# Side-chain choices in a minibinder for a bacterial DUF4188 protein

A phenylalanine stands out on one helix of the target, a bacterial DUF4188 domain-containing protein, with tryptophans to one side and prolines, an arginine and a tyrosine to the other.

Target sequence: MGKSIFGGRYTVEDREQDIVVFLIGMRVNKWWAVHQWWPVFTAMPPMIRELYTNPELGFLSLETTVNLRTILMVQYWRSFEDLTAYARGPEHLKAWRRFYQAVGKTNAVGIYHETYIVRGGQFEAVYGNMPKFGLAKARGHAPITTRTDSAAQRVRA

Starting 77-residue minibinder: HISSHIAAGMIAFYLIVQYAENPDIFKRAFEAYDLIKAGPKKLKEAIKKLIKILEEINDEESRKNAEILRKELEKLN

Structure prediction before any mutation:
Amino acid sequence: MGKSIFGGRYTVEDREQDIVVFLIGMRVNKWWAVHQWWPVFTAMPPMIRELYTNPELGFLSLETTVNLRTILMVQYWRSFEDLTAYARGPEHLKAWRRFYQAVGKTNAVGIYHETYIVRGGQFEAVYGNMPKFGLAKARGHAPITTRTDSAAQRVRA
Amino acid sequence: HISSHIAAGMIAFYLIVQYAENPDIFKRAFEAYDLIKAGPKKLKEAIKKLIKILEEINDEESRKNAEILRKELEKLN
Repeated sequence: MGKSIFGGRYTVEDREQDIVVFLIGMRVNKWWAVHQWWPVFTAMPPMIRELYTNPELGFLSLETTVNLRTILMVQYWRSFEDLTAYARGPEHLKAWRRFYQAVGKTNAVGIYHETYIVRGGQFEAVYGNMPKFGLAKARGHAPITTRTDSAAQRVRA
Repeated sequence: HISSHIAAGMIAFYLIVQYAENPDIFKRAFEAYDLIKAGPKKLKEAIKKLIKILEEINDEESRKNAEILRKELEKLN
């Protein structure tokens, strides 16, 4: 079925716990070089399966977008320690092996990641007429109130 | 047929990431993904599984993706 749209304004329910935001993805630099980027692409689904079937890993949720050349995944993790422990796991090591082999041979495919460790309260979010999305999938979904009406109220020092 | 593998793989990936919180769709999309990875002999079976999932979802994007896959399936006959 399609995604449910929540009319009106919503924010993140749990703002007090730390969160780790992990951006990861790939770029197809040369489309015609399928044999070089396809193995990188096909390494991604097994990692996603591992994250969703092993809740003890500390993975909370993801959002993915794809344009003509780039896949961007935004992952939400409970802690940096959990993320780094996963990075040593078998599916991640398999994916890294394929990434290194591909990137070392050619520039037909690129890979990237960025990690942000955010203390509780040092973020804010607003969703208007959105499905449950992003940080709110990881930390819960709540209507905007008079106490959460402005960005300053949603961010705590 | 490289184009058929790519289309099927991208649509399986789309279903995996967009419906990761639906256990039935996630499992079935991964079954199709495993078939695609297994090689060209299993590609038709994978495409048929993906079309069925997309038809059950039946939103605008799923109908467009199902049409793409039906055209790819014809190429494999």

The binder's first helix lies across that phenylalanine, target F41, and nearby strands, while its second follows the target from T42 to Y52. Every structure and effect on binding here is computed, not measured.

## G9L and Y33Q

How does the starting design fare with G9L and Y33Q?

It ranks far lower. Binder G9 only grazes target W38 and F41, while binder Y33 rests on target T42, P45 and P46 and hydrogen-bonds to the T42 backbone. The variant cannot be placed reliably. Crowding by leucine or loss of the ring could be responsible, and neither substitution is kept.

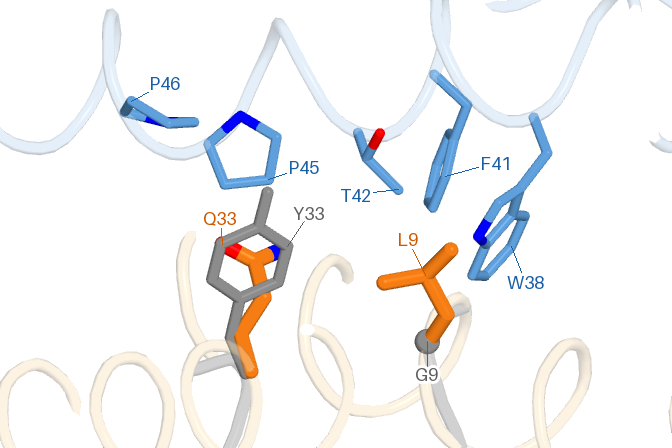
G9L and Y33Q overlaid on the earlier pose, with old side chains gray, new ones orange and target W38, F41, T42, P45 and P46 blue. Throughout, dashed lines are the polar contacts of just the one model drawn; the discussion ignores those that don't recur across predictions.

## H5A

What does H5A do in the first helix?

The ranking is essentially unchanged. Histidine and alanine both merely brush target W38, suggesting that this side chain contributes little. The starting design remains the current lead.

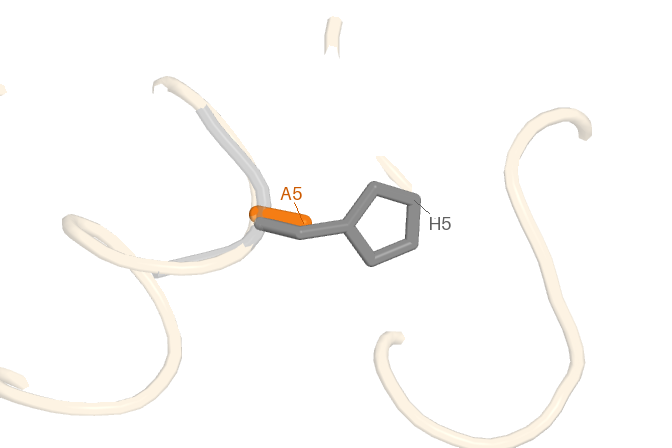
H5A, with no target residue near enough to be drawn.

## Y33F

What follows when Y33F removes a hydroxyl from the second helix?

The calculation favors it. Phenylalanine gives up the hydrogen bond to the target T42 backbone and, in this model, the P46 contact, but stays against T42 and P45. The bond may not repay the cost of stripping water from the hydroxyl. This design becomes the current lead.

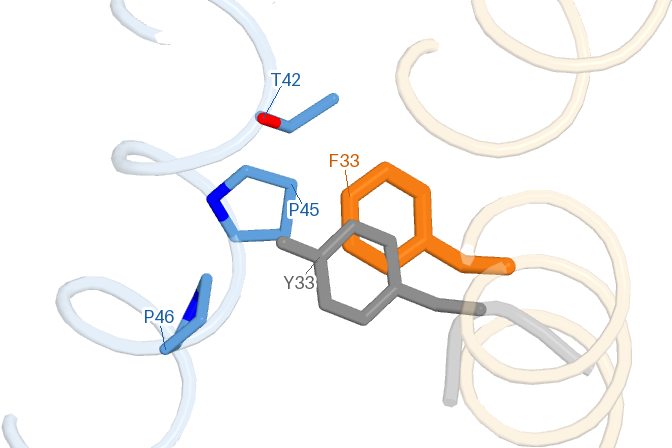
Y33F beside target T42, P45 and P46.

## F13Y and F30E

How do F13Y and F30E compare with the current lead?

Together they are far inferior by the score. Binder F13 sits among target F41, P45, I48, T64, V66 and I71, and binder F30 covers target P45, P46 and R49. No dependable pose emerges for the variant, which is dropped. Polar groups probably suit these largely nonpolar surfaces poorly, though the two effects cannot be separated.

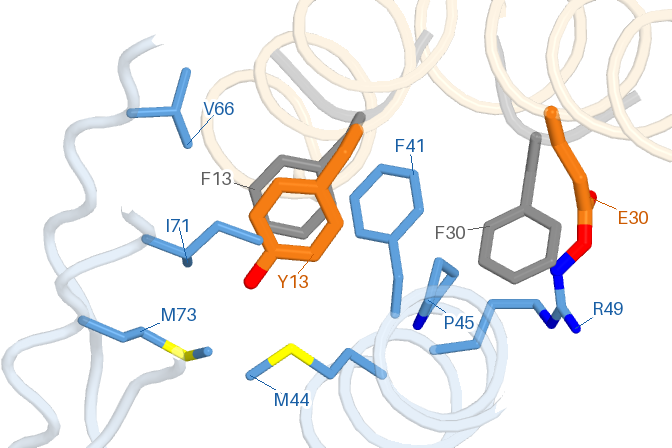
F13Y and F30E with target F41, M44, P45, R49, V66 and I71.

## F26Y and F30W

Where does a design carrying F26Y and F30W rank?

It ranks far lower and is set aside. In the second helix, residue 26 still meets target R49, while residue 30 keeps target P45 and P46 but loses R49. The binder shifts toward target W31 and L68, separating its F13 from target T64 and V66 and breaking its Q18 backbone hydrogen bond to target K3. The larger rings may not fit the original placement.

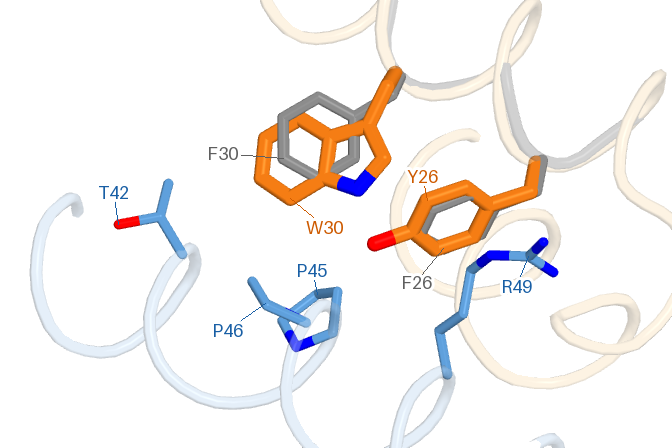
F26Y and F30W near target T42, P45, P46 and R49, with the old binder overlaid on the new pose.

## G9K and Q18A

What is the effect of G9K and Q18A, both in the first helix?

The pair is strongly disfavored by the calculation and is not retained. Binder Q18 hydrogen-bonds to target K3 and the T64 backbone, which an alanine side chain cannot do. Lysine adds bulk and charge where glycine skims target W38 and F41. Either could matter, but the variant's placement is too uncertain to say.

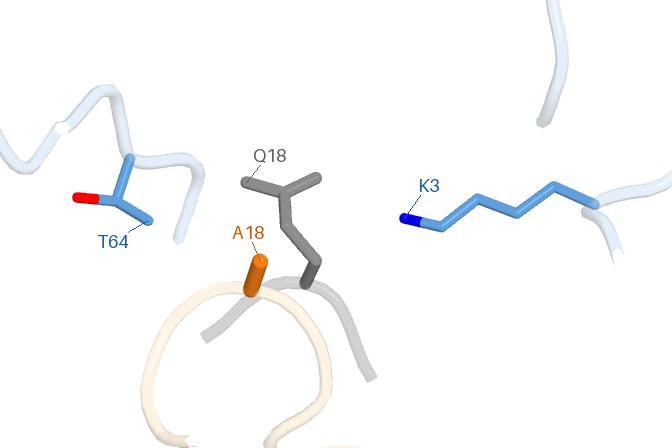
Q18A with target K3 and T64.

## F13M and F30Y

How does the calculation treat F13M with F30Y?

It predicts much weaker binding, so the current lead stands. Binder M13 touches target F41, M44 and P45 but misses I48 and the strand residues T64, V66 and I71. Binder Y30 keeps the old ring's contacts and adds a hydrogen bond to target R49, while binder Q18 loses its backbone bond to target K3. The losses plausibly outweigh the new bond.

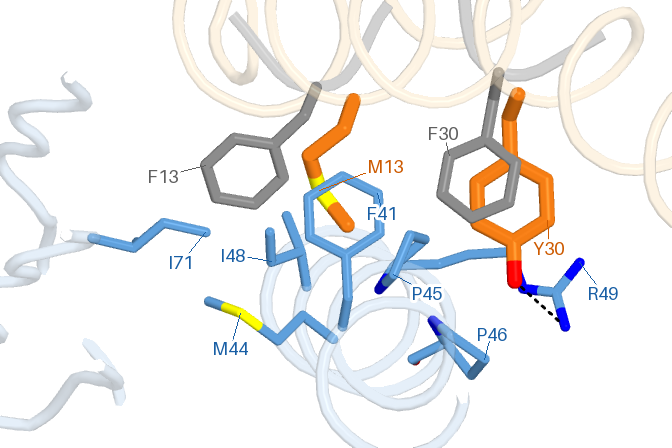
F13M and F30Y among target F41, M44, P45, P46, I48, R49 and I71.

## K37M and I57V

Do K37M in the second helix and I57V in the third alter the ranking?

Yes, the design ranks higher and becomes the current lead. Methionine leans on target T42 as lysine does, and valine, like isoleucine, hardly reaches target M1 and G2. These local contacts do not explain the gain. Elsewhere, binder I6 picks up target V34 and W38, and binder E21 hydrogen-bonds to target Y52, so a subtle resettling may contribute.

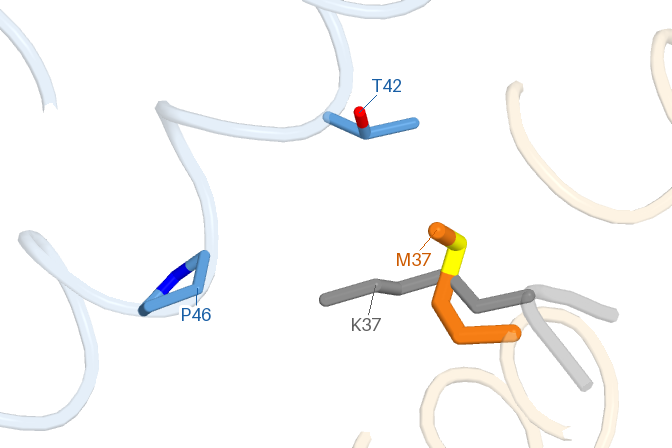
K37M next to target T42 and P46.

## F33L and D34T

What happens with the adjacent substitutions F33L and D34T?

The design falls far below the current lead and is discarded. Binder F33 spans target T42, P45 and P46, and binder D34 forms a salt bridge with target R49. The variant has no trustworthy pose, but leucine offers less flat surface and threonine lacks the charge, so either change could be costly.

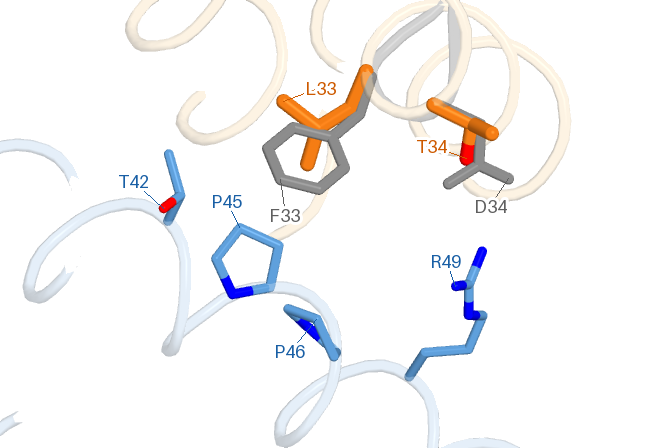
F33L and D34T overlaid on the earlier pose, with target T42, P45, P46 and R49.

## F30W and E56W

How does the binder take the tryptophans of F30W and E56W?

It is predicted to bind much more weakly, and neither is kept. Binder W30 adds target P46 to the existing P45 and R49 contacts. In the third helix, W56 turns a glancing touch on target M1 into packing and a hydrogen bond between backbones. However, binder E21 loses target Y52, and binder F13 trades target M44 for I48. The added bulk may disturb more useful interactions than it creates.

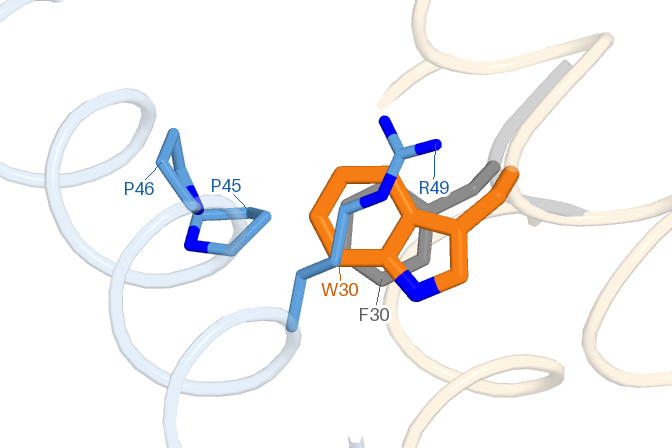
F30W beside target P45, P46 and R49.

## M10F and V17T

What do M10F and V17T do along the first helix?

They give a design that is superior by the score, and both carry forward. Binder M10 meets only target F41, whereas F10 also reaches target W37 and V66. Binder T17 keeps valine's contact with target T64 and adds L62. The ring probably fills the hydrophobic space between helix and strand more fully, although threonine may share the credit.

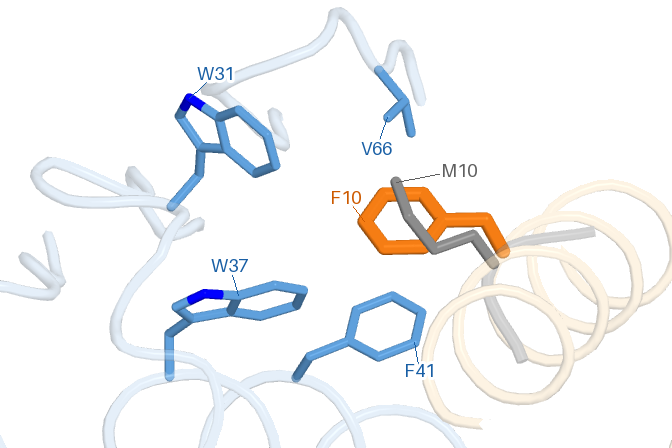
M10F among target W31, W37, F41 and V66.

## F10G and T17F

What if F10G and T17F move a ring along that helix?

The calculation heavily disfavors the move, and the current lead holds. Binder G10 loses target W37 and V66 and scarcely reaches F41. Binder F17 spreads over target M44, P45, I48, L62, T64 and M73, but binder F13 loses target T64 and V66. The new ring seems to compete with its neighbor while leaving a gap at position 10.

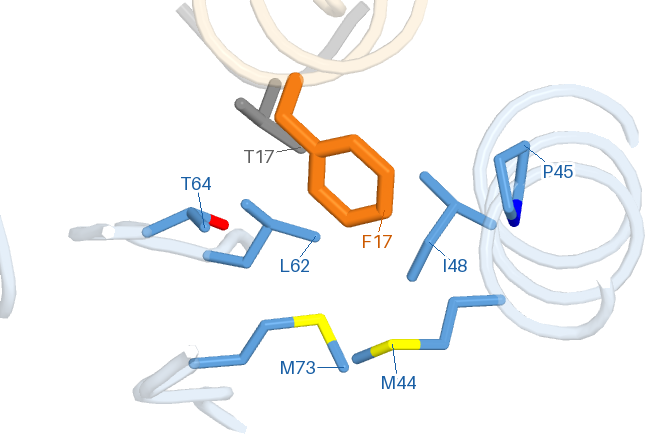
T17F with target M44, P45, I48, L62, T64 and M73.

## I11A and F30L

Which way, if any, do I11A and F30L move the prediction?

The design is predicted to bind more tightly and becomes the current lead. Binder residue 11 has no lasting target contact in either form, and L30 meets target P45 and R49 as phenylalanine does. Binder I16 gains target P45, and binder E21 settles against target Y52 and K137. Smaller side chains may let the helices seat more closely, but neither substitution is tested alone.

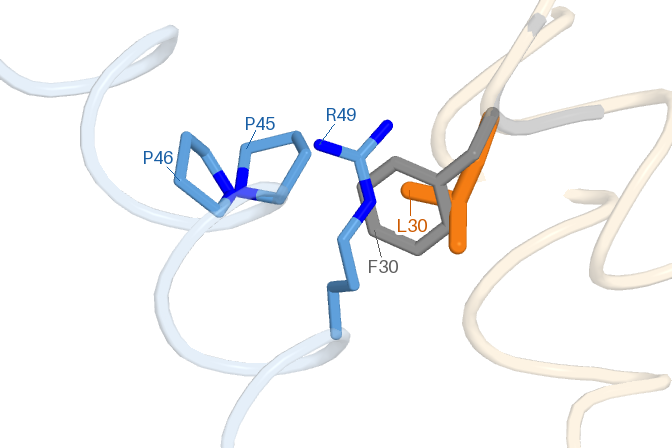
F30L near target P45, P46 and R49.

## E21L and F33Y

How does E21L, in the binder's loop, fare alongside F33Y?

This design ranks lower and is not adopted. Leucine still touches target K137 but forfeits glutamate's salt bridge to it, along with the hydrogen bond and packing with target Y52. Tyrosine restores the bond to the target T42 backbone, while binder L30 loses target P45. Given the earlier Y33F result, both substitutions may hurt.

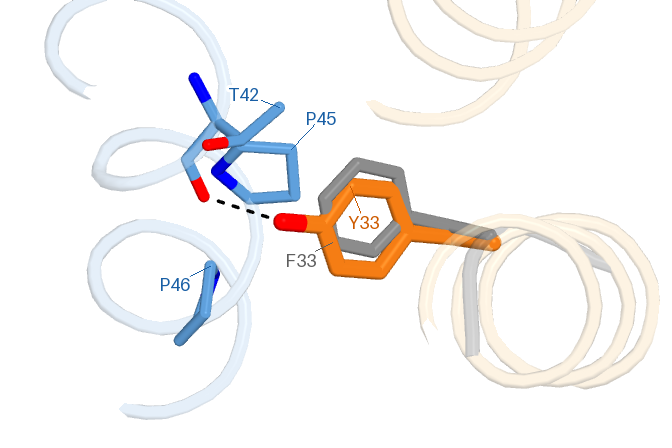
F33Y beside target T42, P45 and P46.

## I6V and F13I

What comes of shortening first-helix side chains through I6V and F13I?

The result is inferior by the score, leaving the current lead in place. Binder V6 keeps target W37 and W38 but loses V34. Binder I13 retains target F41 and P45 but loses M44, T64, V66 and I71. Like methionine, isoleucine appears unable to bridge from the target's helix to its strands.

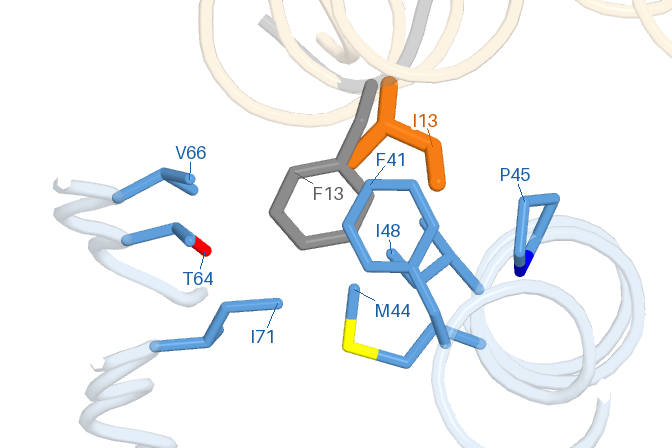
F13I among target F41, M44, P45, I48, T64, V66 and I71.

## E21W and F26Y

Where do E21W and F26Y leave the design?

It ranks far lower, and both are rejected. In the current lead, binder E21 bonds with target Y52 and K137, and binder F26 nestles against target I48, R49 and Y52. The variant yields no reliable arrangement, so lost charge pairing and crowding around target Y52 are only possible explanations.

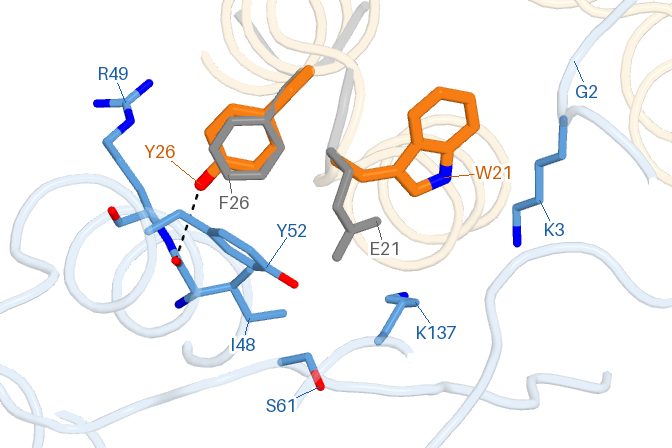
E21W and F26Y with target K3, I48, R49, Y52, S61 and K137.

## What this target wants from a binder

The best design overall combines M10F, I11A, V17T, F30L, Y33F, K37M and I57V. It ranks far above the start, with a confidently predicted interface.

Final sequence: HISSHIAAGFAAFYLITQYAENPDIFKRALEAFDLIMAGPKKLKEAIKKLIKILEEVNDEESRKNAEILRKELEKLN

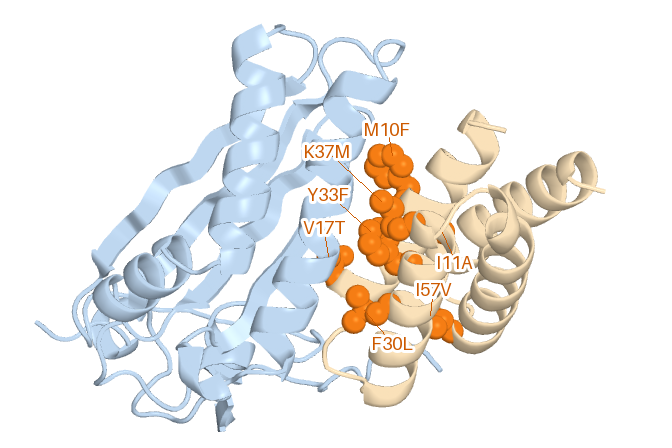
The whole final complex, with the target pale blue, the binder pale orange and side chains that differ from the start as orange spheres.

On the binder's first helix, the predictions favor a hydrophobic ridge: I6 against target V34, W37 and W38, then F10 and F13 linking target F41 to the strands. Binder positions 9 and 17 stay small, as glycine and threonine.

On the second helix, they favor nonpolar side chains along the target's T42 to Y52 stretch: binder F26, L30, F33 and M37. Around this core, they favor polar partnerships, pairing binder Q18 with target K3 and T64, binder E21 with target Y52 and K137, and binder D34 with target R49.

The predictions disfavor designs that enlarge binder G9, replace F13, move the ring from 10 to 17, put tyrosine at 26, place a larger ring or an acid at 30, or remove those polar partners. Most of this evidence comes from paired substitutions, and the only preference isolated is for phenylalanine over tyrosine at 33. Across the series, an extra hydrogen bond or a broader local contact does not ensure a higher rank, particularly when contacts elsewhere are lost.